# Shaping an antibody against an ABM domain

Let's begin with the surface our antibody covers. On this ABM domain-containing protein from Apilactobacillus, it is a patch of β-strands bordered by loops and a few helical residues, mixing aromatic and aliphatic side chains with polar and charged ones. All the structures here are computed, so every effect on binding is a prediction rather than a measurement.

The target: MENQISMTFGSNQILNKIRKQHPDVKLSLFKNGDDQYQIVDFSGNHNIFKNPITFNVLKNHNFTEKFEFVNYSYFNLSEDDQKIFDASIEKMDNDAELDNMISFVILKETVNRKRTVLMTTWHDYFDFNNWKKRNDFLNLAEMSLNYKRA

The starting antibody Fv: VH: QVQLQQSGPRLVRPSQTLSLTCAISGDSLTSKGQRWSWIRQSPSRGLEWLGRTRLAWWGGDDYAVSVKSRITVNPDTSRNQFTLQLNSVTPEDTALYYCARLLLTGEQLFGYFDYWGQGTLVTVSS VL: QSALTQPASVSGSPGQSITISCTGTSSDVGLGEGVSWYQQHPDKAPKVLLYEVSKRPSGVSSRFSGSKSGNTASLTISGLQAEDQADYHCSSRYYPFTWVFGGGTKLTVL

Structure prediction before any mutation:
Amino acid sequence: MENQISMTFGSNQILNKIRKQHPDVKLSLFKNGDDQYQIVDFSGNHNIFKNPITFNVLKNHNFTEKFEFVNYSYFNLSEDDQKIFDASIEKMDNDAELDNMISFVILKETVNRKRTVLMTTWHDYFDFNNWKKRNDFLNLAEMSLNYKRA
Amino acid sequence: QVQLQQSGPRLVRPSQTLSLTCAISGDSLTSKGQRWSWIRQSPSRGLEWLGRTRLAWWGGDDYAVSVKSRITVNPDTSRNQFTLQLNSVTPEDTALYYCARLLLTGEQLFGYFDYWGQGTLVTVSS
Amino acid sequence: QSALTQPASVSGSPGQSITISCTGTSSDVGLGEGVSWYQQHPDKAPKVLLYEVSKRPSGVSSRFSGSKSGNTASLTISGLQAEDQADYHCSSRYYPFTWVFGGGTKLTVL
């Protein structure tokens, strides 16, 4: 995973067309609970997408594309809540095992730079949900988005 | 022709749960690319998007931060309708409540609310 | 308050052009490409006029046009008519699947 990732959203047909147009870039396709699609470039910002959402990678904890489920938790934190978040991330970074979590990544939007995103990767929803229930700091998230590999 | 028909009480007492129903005709709750939402309107806050639910149980729900601790939106696919439940209401929840369909457009899943229910004025008062 | 700022009211005479602004009120919200505009007459639900900044759904008059520059979107109504007297609301996508509205603008046709 490089210093940036980029993504966009669309129909399955449109996003697969983008994938075919850029065979030299590994683009990963995901869907949410409403069969709406997201395509992600985890290898950088190759300026492929006309209207990307782009993130700076602030922390990478063992990221691998070998996962089937991903959660994006969006935070817009006060100074006090930021301290809670930072302490929780430090604990996760020092933990030898994170239950069944495959990896986590801390992202910062390049636009609206106050929003921080915790990206966590899993084999399935149940592993994520079990971990979520044990981690109260996730209640500070303003938005949580779930995707499965398409 | 798509129509959204709302039902529910007009008066709710403080601390109780506000419950509204939106029945859909001319379309399906499960139509691909459609998103079914609740929106409210008051003189002090104007239009305020409240939230929606996803159809897949693993997909999670999307709620506005201002109400997310108190709100639930539930689909009922068998009756082609969806409900709003807002717990622990106060007089500040007095508003005209709408259900609406979000029509998604474009490569970025942009959209707009193209069909609206008739509105239900809910007063929260003792 | 609203994440999008609109003037509380604007006025114009029949035949004139008027413009209503919509500005993101914080660096967290900002206006993206998904800006929409709604017209609302008294006792009626809002009706979409524009989406994706400047696109008009079928049946919406070409008198309604839209633009965006930086963090400010604009709705322009040309050839103002008495029936244009209404409230006007902007909206934008906030998170990938959430929406925010401006506070609304009351247009009075003089």
């Amino acid at each position: 995973m490089e210093n940036q990732i980029s993504m966009t959203f669309g129909s399955n047909q449109i996003l697969n067309k983008i994938r075919k147009q850029h065979p030299d870039v590994k683009l990963s396709l995901f869907k949410n609970g409403d069969d709406q699609y997201q395509i992600v470039d985890f290898s950088g910002n190759h300026n492929i997408f006309k209207n990307p959402i782009t993130f700076n990678v602030l922390k990478n904890h063992n990221f691998t594309e070998k996962f089937e489920f991903v959660n994006y938790s969006y935070f817009n934190l006060s100074e006090d809540d930021q301290k809670i978040f930072d302490a929780s991330i430090e604990k996760m970074d020092n933990d030898a095992e994170l239950d069944n979590m495959i990896s986590f990544v801390i992202l910062k939007e390049t636009v609206n730079r106050k929003r921080t995103v915790l990206m966590t990767t899993w084999h399935d929803y149940f592993d994520f949900n079990n971990w979520k229930k044990r981690n109260d700091f996730l209640n500070l998230a303003e938005m949580s988005l779930n995707y499965k590999r398409a | 022709q798509v129509q959204l028909q709302q039902s529910g009480p007009r008066l709710v007492r403080p601390s109780q749960t506000l419950s509204l129903t939106c029945a859909i005709s001319g379309d399906s709750l499960t139509s691909k690319g459609q998103r079914w939402s609740w929106i409210r309107q008051s003189p002090s806050r104007g239009l305020e998007w409240l939230g929606r639910t996803r159809l897949a149980w693993w997909g999670g729900d999307d709620y506005a931060v201002s109400v997310k601790s108190r709100i639930t939106v539930n689909p009922d696919t068998s009756r082609n309708q969806f409900t709003l439940q807002l717990n622990s209401v106060t007089p500040e929840d007095t508003a005209l409540y709408y259900c609406a369909r979000l029509l998604l457009t474009g490569e970025q899943l942009f959209g707009y609310f193209d069909y609206w229910g008739q509105g239900t004025l809910v007063t929260v008062s003792s | 308050q609203s994440a999008l700022t609109q003037p509380a009211s604007v006025s114009g005479s029949p035949g004139q052009s008027i413009t209503i602004s919509c500005t993101g009120t914080s660096s967290d919200v900002g206006l993206g490409e998904g800006v929409s505009w709604y017209q609302q007459h008294p006792d009626k639900a809002p009706k979409v006029l524009l989406y994706e900044v400047s696109k008009r759904p079928s049946g919406v008059s070409s008198r309604f046009s839209g633009s965006k520059s930086g963090n400010t979107a604009s709705l322009t109504i040309s050839g103002l008519q008495a029936e244009d007297q209404a409230d006007y609301h902007c909206s934008s996508r906030y998170y990938p699947f959430t929406w925010v509205f401006g506070g609304g603008t009351k247009l009075t046709v003089l």

Numbering is sequential along each chain, not by an antibody scheme. At the outset, CDR-H2 lies against target N32 to D34, Y125 and N146 to K148. CDR-H3 reaches target F9, G10, Q36 and N51, while CDR-L3 covers target Y74, M143 and L145. Each round mutates the best design so far, which we call the baseline.

## 1. Light-chain Y95L

Light-chain Y95L, in CDR-L3, is predicted to impair binding. The tyrosine rests against target Y74, and with leucine the antibody cannot be placed reliably. An aromatic ring may suit this neighbor better, but we have no new contacts to inspect. We keep the starting design.

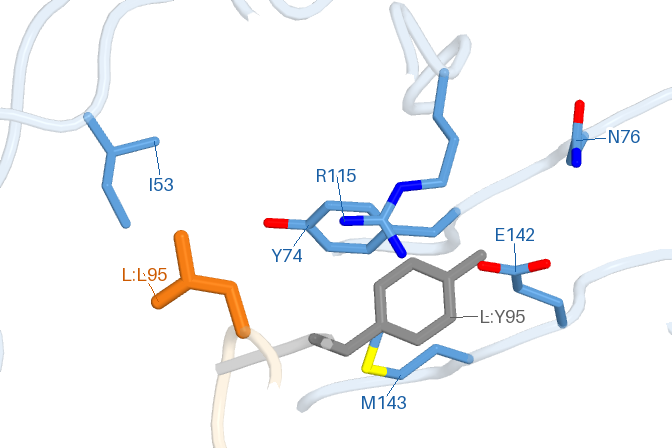
Light-chain Y95L near target Y74, R115 and E142, with the old side chain gray, the new one orange and target residues blue. Only one of the repeated predictions is pictured each time, with dashes for its possible hydrogen bonds; a bond that most other predictions lack is treated as absent in the text.

## 2. Heavy-chain R35A/R54K

Heavy-chain R35A/R54K, spanning CDR-H1 and CDR-H2, outperforms the baseline in silico. Both arginines form salt bridges with target D34, and R35 also hydrogen-bonds to target Q36. Afterward, the alanine has no stable partner and the lysine only grazes D34.

Meanwhile, heavy-chain D61 gains a backbone hydrogen bond with target S144, and heavy-chain E107 meets target T8. Perhaps less bulk lets the antibody settle differently, though we cannot credit either mutation alone. Both carry forward.

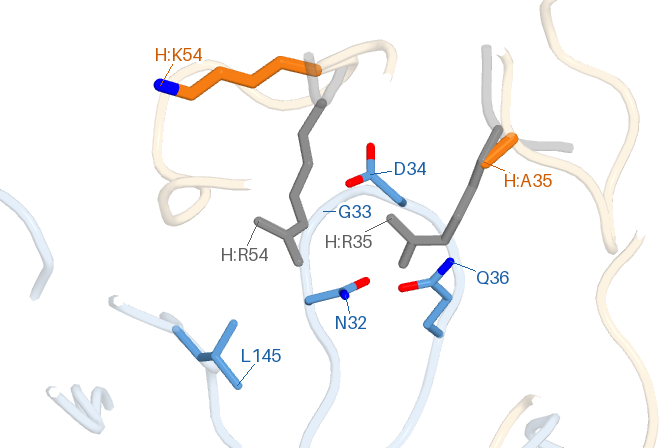
Heavy-chain R35A/R54K beside target G33, D34 and Q36.

## 3. Heavy-chain W58A/light-chain S26V

With heavy-chain W58A/light-chain S26V, the modelled interaction gets much weaker. In CDR-H2, W58 nestles among target N32, G33, Y125 and N146 to K148. In CDR-L1, S26 hydrogen-bonds to the backbone of target V111. The variant has no trustworthy placement, and losing either the large ring or the hydroxyl could contribute. The baseline stays.

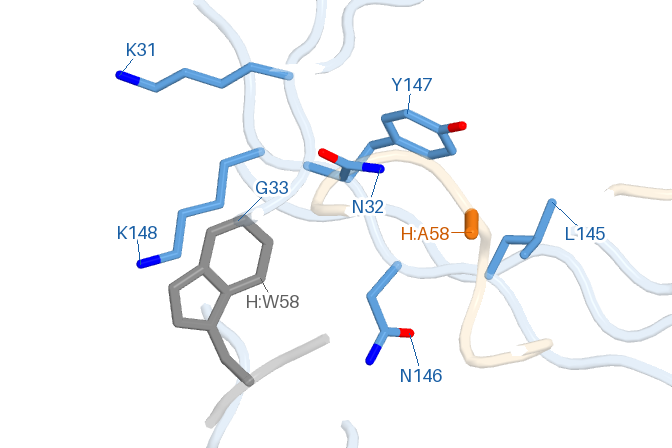
Heavy-chain W58A, laid onto the earlier design's pose, near target N32, G33 and N146.

## 4. Heavy-chain W58L

Heavy-chain W58L is far inferior by the score. Leucine touches target F9 instead of the tryptophan's partners, and the antibody shifts, with heavy-chain R52 and L55 losing their bonds to target D34. Hydrophobic character alone seems insufficient to hold CDR-H2 in place, so we keep tryptophan.

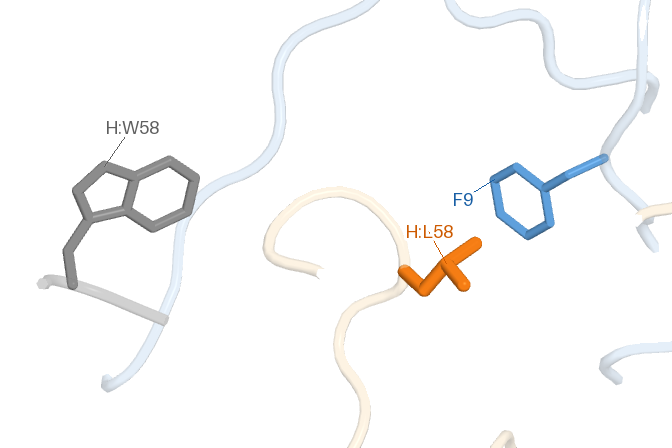
Heavy-chain W58L beside target F9, with the old binder laid onto the new pose.

## 5. Heavy-chain W58Y

Heavy-chain W58Y underperforms in silico. The antibody adopts a different pose, with the tyrosine against target I53. Although tyrosine is aromatic, its smaller ring and polar tip may be a poor match for the space the indole fills. The baseline is unchanged.

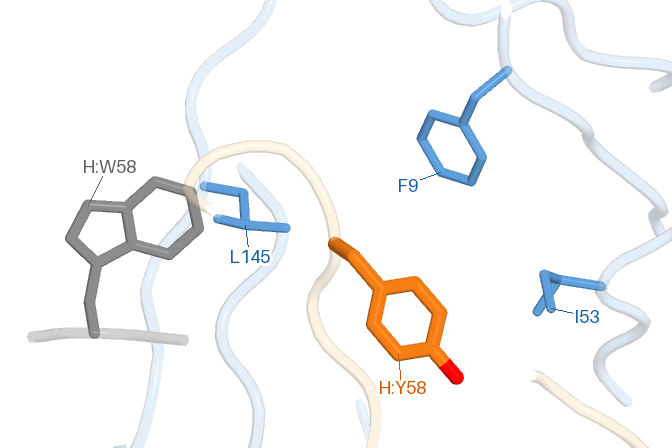
Heavy-chain W58Y with target F9, I53 and L145, the old binder laid onto the new pose.

## 6. Heavy-chain Q108S

Heavy-chain Q108S, in CDR-H3, is predicted to impair binding greatly. Glutamine pairs its backbone with that of target F9, while its side chain hydrogen-bonds to the backbone of target N51. Serine may be too short to bridge that gap, though the variant's placement is too uncertain to tell. We set it aside.

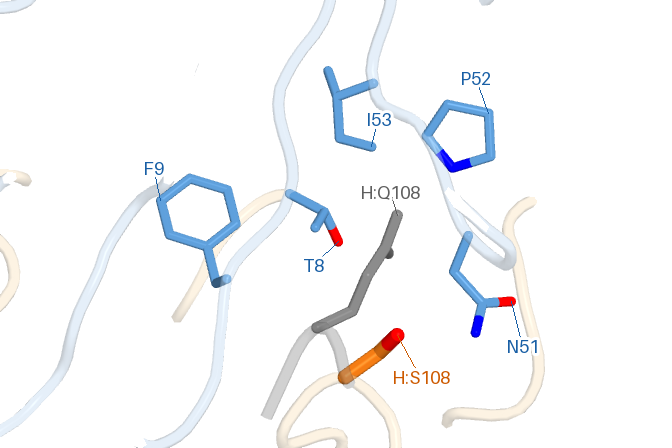
Heavy-chain Q108S, laid onto the earlier design's pose, near target F9 and N51.

## 7. Heavy-chain G60H/light-chain Y94N

Heavy-chain G60H/light-chain Y94N underperforms by a wide margin in silico. In CDR-H2, glycine skims target S144 to N146, whereas histidine presses against L145. In CDR-L3, asparagine loses the tyrosine's faint contacts with target N112, R115 and E142.

The backbone bond between heavy-chain D61 and target S144 also disappears. Histidine may crowd that strand, but the mutations are not separated, and neither is kept.

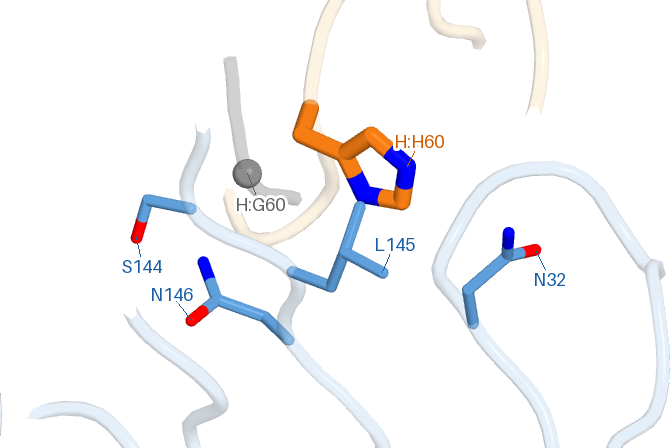
Heavy-chain G60H alongside target S144, L145 and N146.

## 8. Heavy-chain W57Y/L109G

Heavy-chain W57Y/L109G leaves predicted binding about the same. In CDR-H2, tyrosine preserves the contacts with target Y125 and F126. In CDR-H3, glycine gives up leucine's packing against target F9, G10 and Q36 but bonds backbone to backbone with F9. Neighboring heavy-chain Q108 gains a hydrogen bond to target T8. Gains may offset losses here, and the baseline stands.

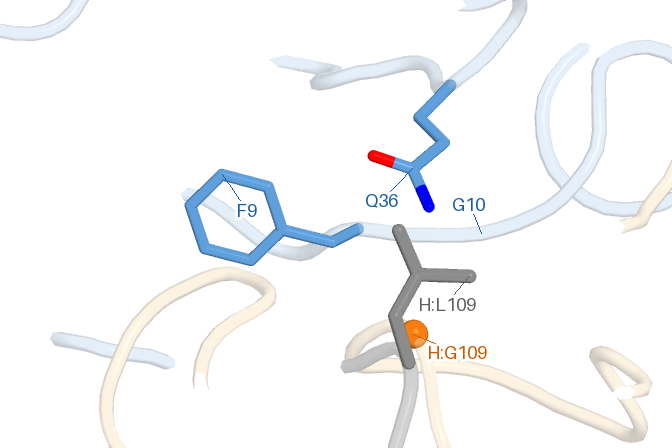
Heavy-chain L109G with target F9, G10 and Q36.

## 9. Light-chain S27R/T98Q

Light-chain S27R/T98Q makes the modelled interaction far weaker. In CDR-L1, serine's hydrogen bond to target N112 gives way to glancing arginine contacts. In CDR-L3, glutamine touches target M143 just as threonine does. Farther off, heavy-chain D61 loses its backbone bond with target S144, suggesting a disturbance that spreads across the interface. We discard the pair without knowing which is responsible.

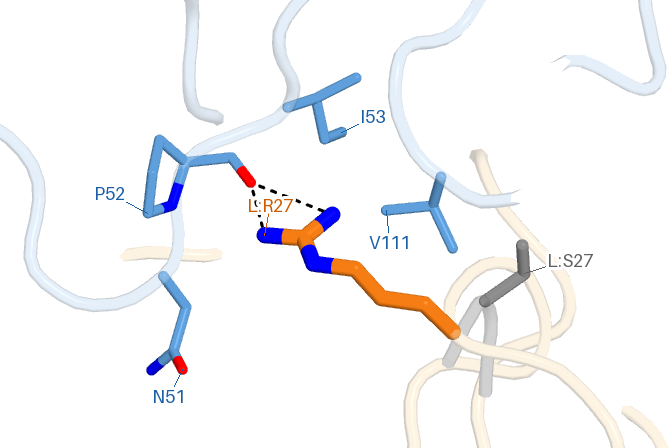
Light-chain S27R near target I53 and V111, with the old binder laid onto the new pose.

## 10. Heavy-chain G59Q/light-chain T98I

Heavy-chain G59Q/light-chain T98I is predicted to improve binding. Where the CDR-H2 glycine merely brushes target N146, glutamine lies against target N32 and hydrogen-bonds to the backbone of G33. Isoleucine keeps the contact with target M143, offering it a more nonpolar partner. Light-chain Y94 and Y95 also gain hydrogen bonds to target R115. Either mutation could help, and both enter the baseline.

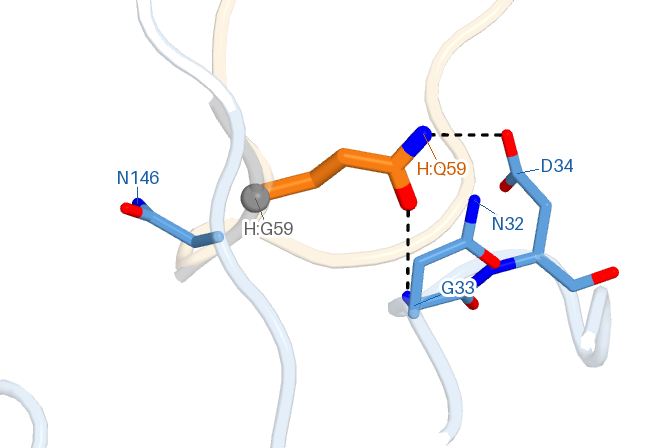
Heavy-chain G59Q beside target N32, G33 and D34.

## 11. Heavy-chain Q108N

Heavy-chain Q108N is far superior by the score. Asparagine gives up glutamine's packing against target N51 and I53, keeps the hydrogen bonds to F9 and N51, and adds one from its backbone to target T8. Next door, the backbone of heavy-chain E107 now bonds to target N51.

Shortening the side chain while keeping the amide plausibly draws the loop closer. Serine is shorter still and lacks that amide, which could explain the contrast. Asparagine carries forward.

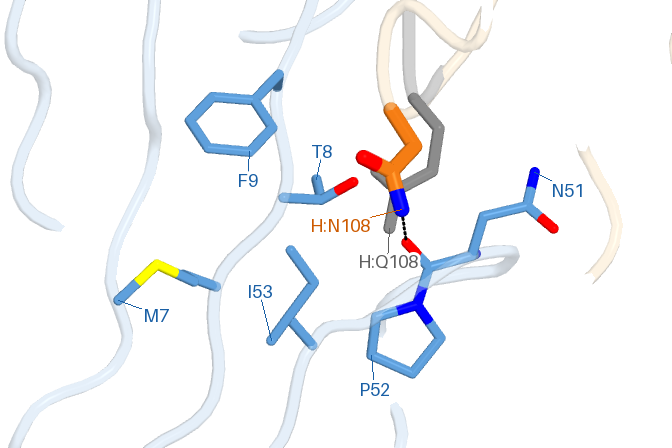
Heavy-chain Q108N among target T8, F9 and N51.

## 12. Heavy-chain N108R/light-chain S27L

Heavy-chain N108R/light-chain S27L is predicted to impair binding severely. Arginine keeps the backbone pairing with target F9 and touches N51, but the hydrogen bonds to T8 and N51 are gone. Leucine loses serine's slight contact with target N112. Arginine may be too long for this spot, although its effect is not isolated. We retain the baseline.

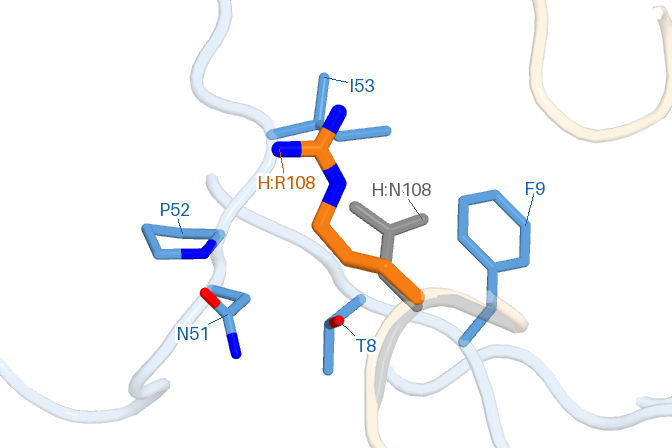
Heavy-chain N108R among target T8, F9 and N51.

## 13. Heavy-chain L55V/W57M

Heavy-chain L55V/W57M, both in CDR-H2, performs about level with the baseline in silico. Valine still touches target D34 but lacks leucine's backbone hydrogen bond, and methionine hardly reaches the tryptophan's partner, target Y125. Heavy-chain D61 gains contacts with target M143 and S144, which may compensate. The pair is not carried forward.

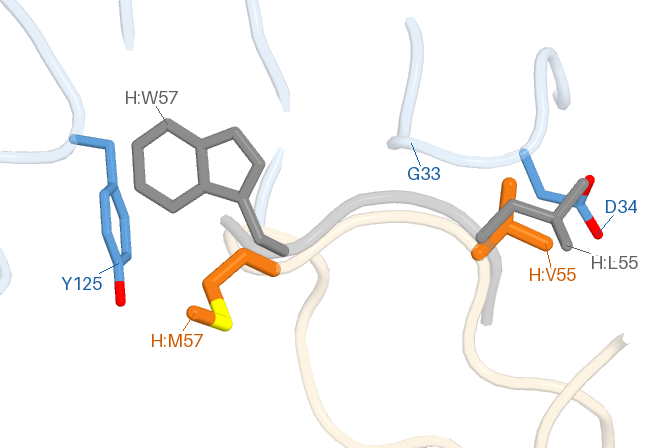
Heavy-chain L55V/W57M near target G33, D34 and Y125.

## 14. Heavy-chain W58Y/N108F

Heavy-chain W58Y/N108F is greatly inferior by the score. This time tyrosine stays in the tryptophan's site, though without its packing against target N146 and Y147. Phenylalanine leans on target F9 but makes none of asparagine's hydrogen bonds. Since W58Y alone underperforms on an earlier baseline, we cannot blame only the phenylalanine. Neither is kept.

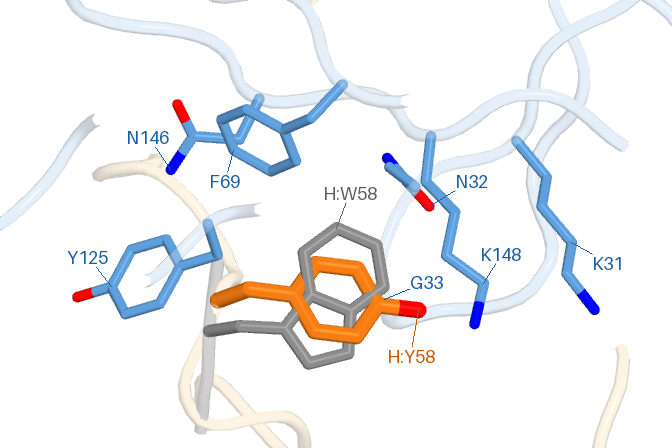
Heavy-chain W58Y among target N32, F69, Y125 and K148.

## 15. Light-chain D28Q/Y94R

With light-chain D28Q/Y94R, the modelled interaction gets much weaker. In CDR-L1, aspartate lies against target K114, whereas glutamine meets N112. In CDR-L3, arginine keeps the backbone bond to target R115 and adds a salt bridge with E142, while light-chain P96 loses touch with target M143.

Both mutations make the antibody more positive near target K114 and R115, which might outweigh the new bridge, but the contacts do not clearly explain so large a drop. The baseline holds.

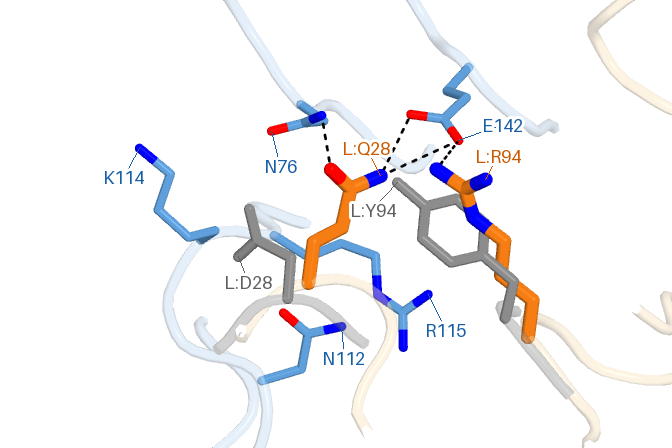
Light-chain D28Q/Y94R near target N112, K114, R115 and E142.

## 16. Light-chain Y95D

Light-chain Y95D underperforms heavily in silico. Tyrosine fits against target Y74, R115, E142 and M143 and hydrogen-bonds to E142. Aspartate forms salt bridges with target R113 and R115, but sits near the negative charges of target E109 and E142. Lost ring packing, compounded by repulsion, probably costs more than the bridges return. We keep tyrosine.

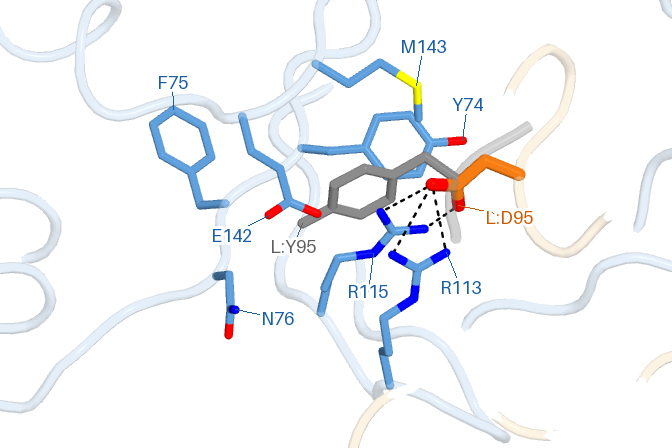
Light-chain Y95D among target Y74, R113, R115 and E142.

## What this target wants from a binder

Our best design comes from round 11 and carries heavy-chain R35A/R54K/G59Q/Q108N with light-chain T98I. It far outperforms the start in silico, and its interface is modelled with confidence.

Its sequence: VH: QVQLQQSGPRLVRPSQTLSLTCAISGDSLTSKGQAWSWIRQSPSRGLEWLGRTKLAWWQGDDYAVSVKSRITVNPDTSRNQFTLQLNSVTPEDTALYYCARLLLTGENLFGYFDYWGQGTLVTVSS VL: QSALTQPASVSGSPGQSITISCTGTSSDVGLGEGVSWYQQHPDKAPKVLLYEVSKRPSGVSSRFSGSKSGNTASLTISGLQAEDQADYHCSSRYYPFIWVFGGGTKLTVL

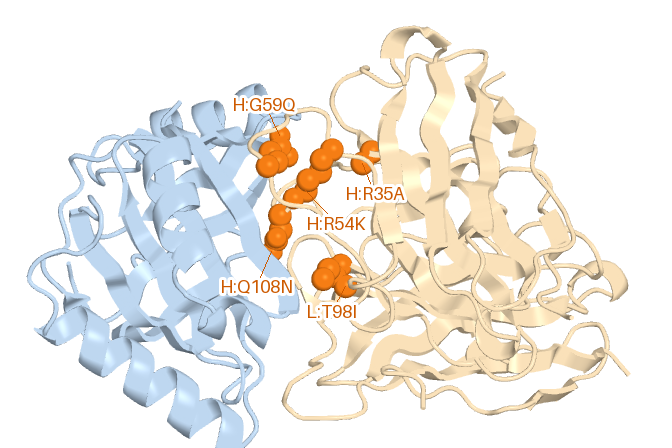
The whole final complex, with the target pale blue, the binder pale orange and side chains that differ from the start as orange spheres.

So what do the predictions favor? They favor tryptophan at heavy-chain 58, spreading its broad ring between target G33, Y125 and the N146 strand. They favor asparagine at heavy-chain 108, where a short amide reaches the backbone of target N51 while the main chain bonds to target T8 and F9. And they favor tyrosine at light-chain 95, pairing aromatic packing against target Y74 with a hydrogen bond to E142.

On the weaker evidence of paired mutations, they also favor glutamine at heavy-chain 59, isoleucine at light-chain 98, and alanine and lysine over arginines at heavy-chain 35 and 54. Heavy-chain 55, 57 and 109 appear more tolerant, at least in the combinations tried.

The predictions argue against shrinking heavy-chain W58, removing the ring of light-chain Y95, or giving up the amide at heavy-chain 108. More tentatively, they discourage bulk at heavy-chain 60 and added positive charge in the light-chain loops. On this surface, they favor close fit and hydrogen bonds to the target's backbone over extra salt bridges.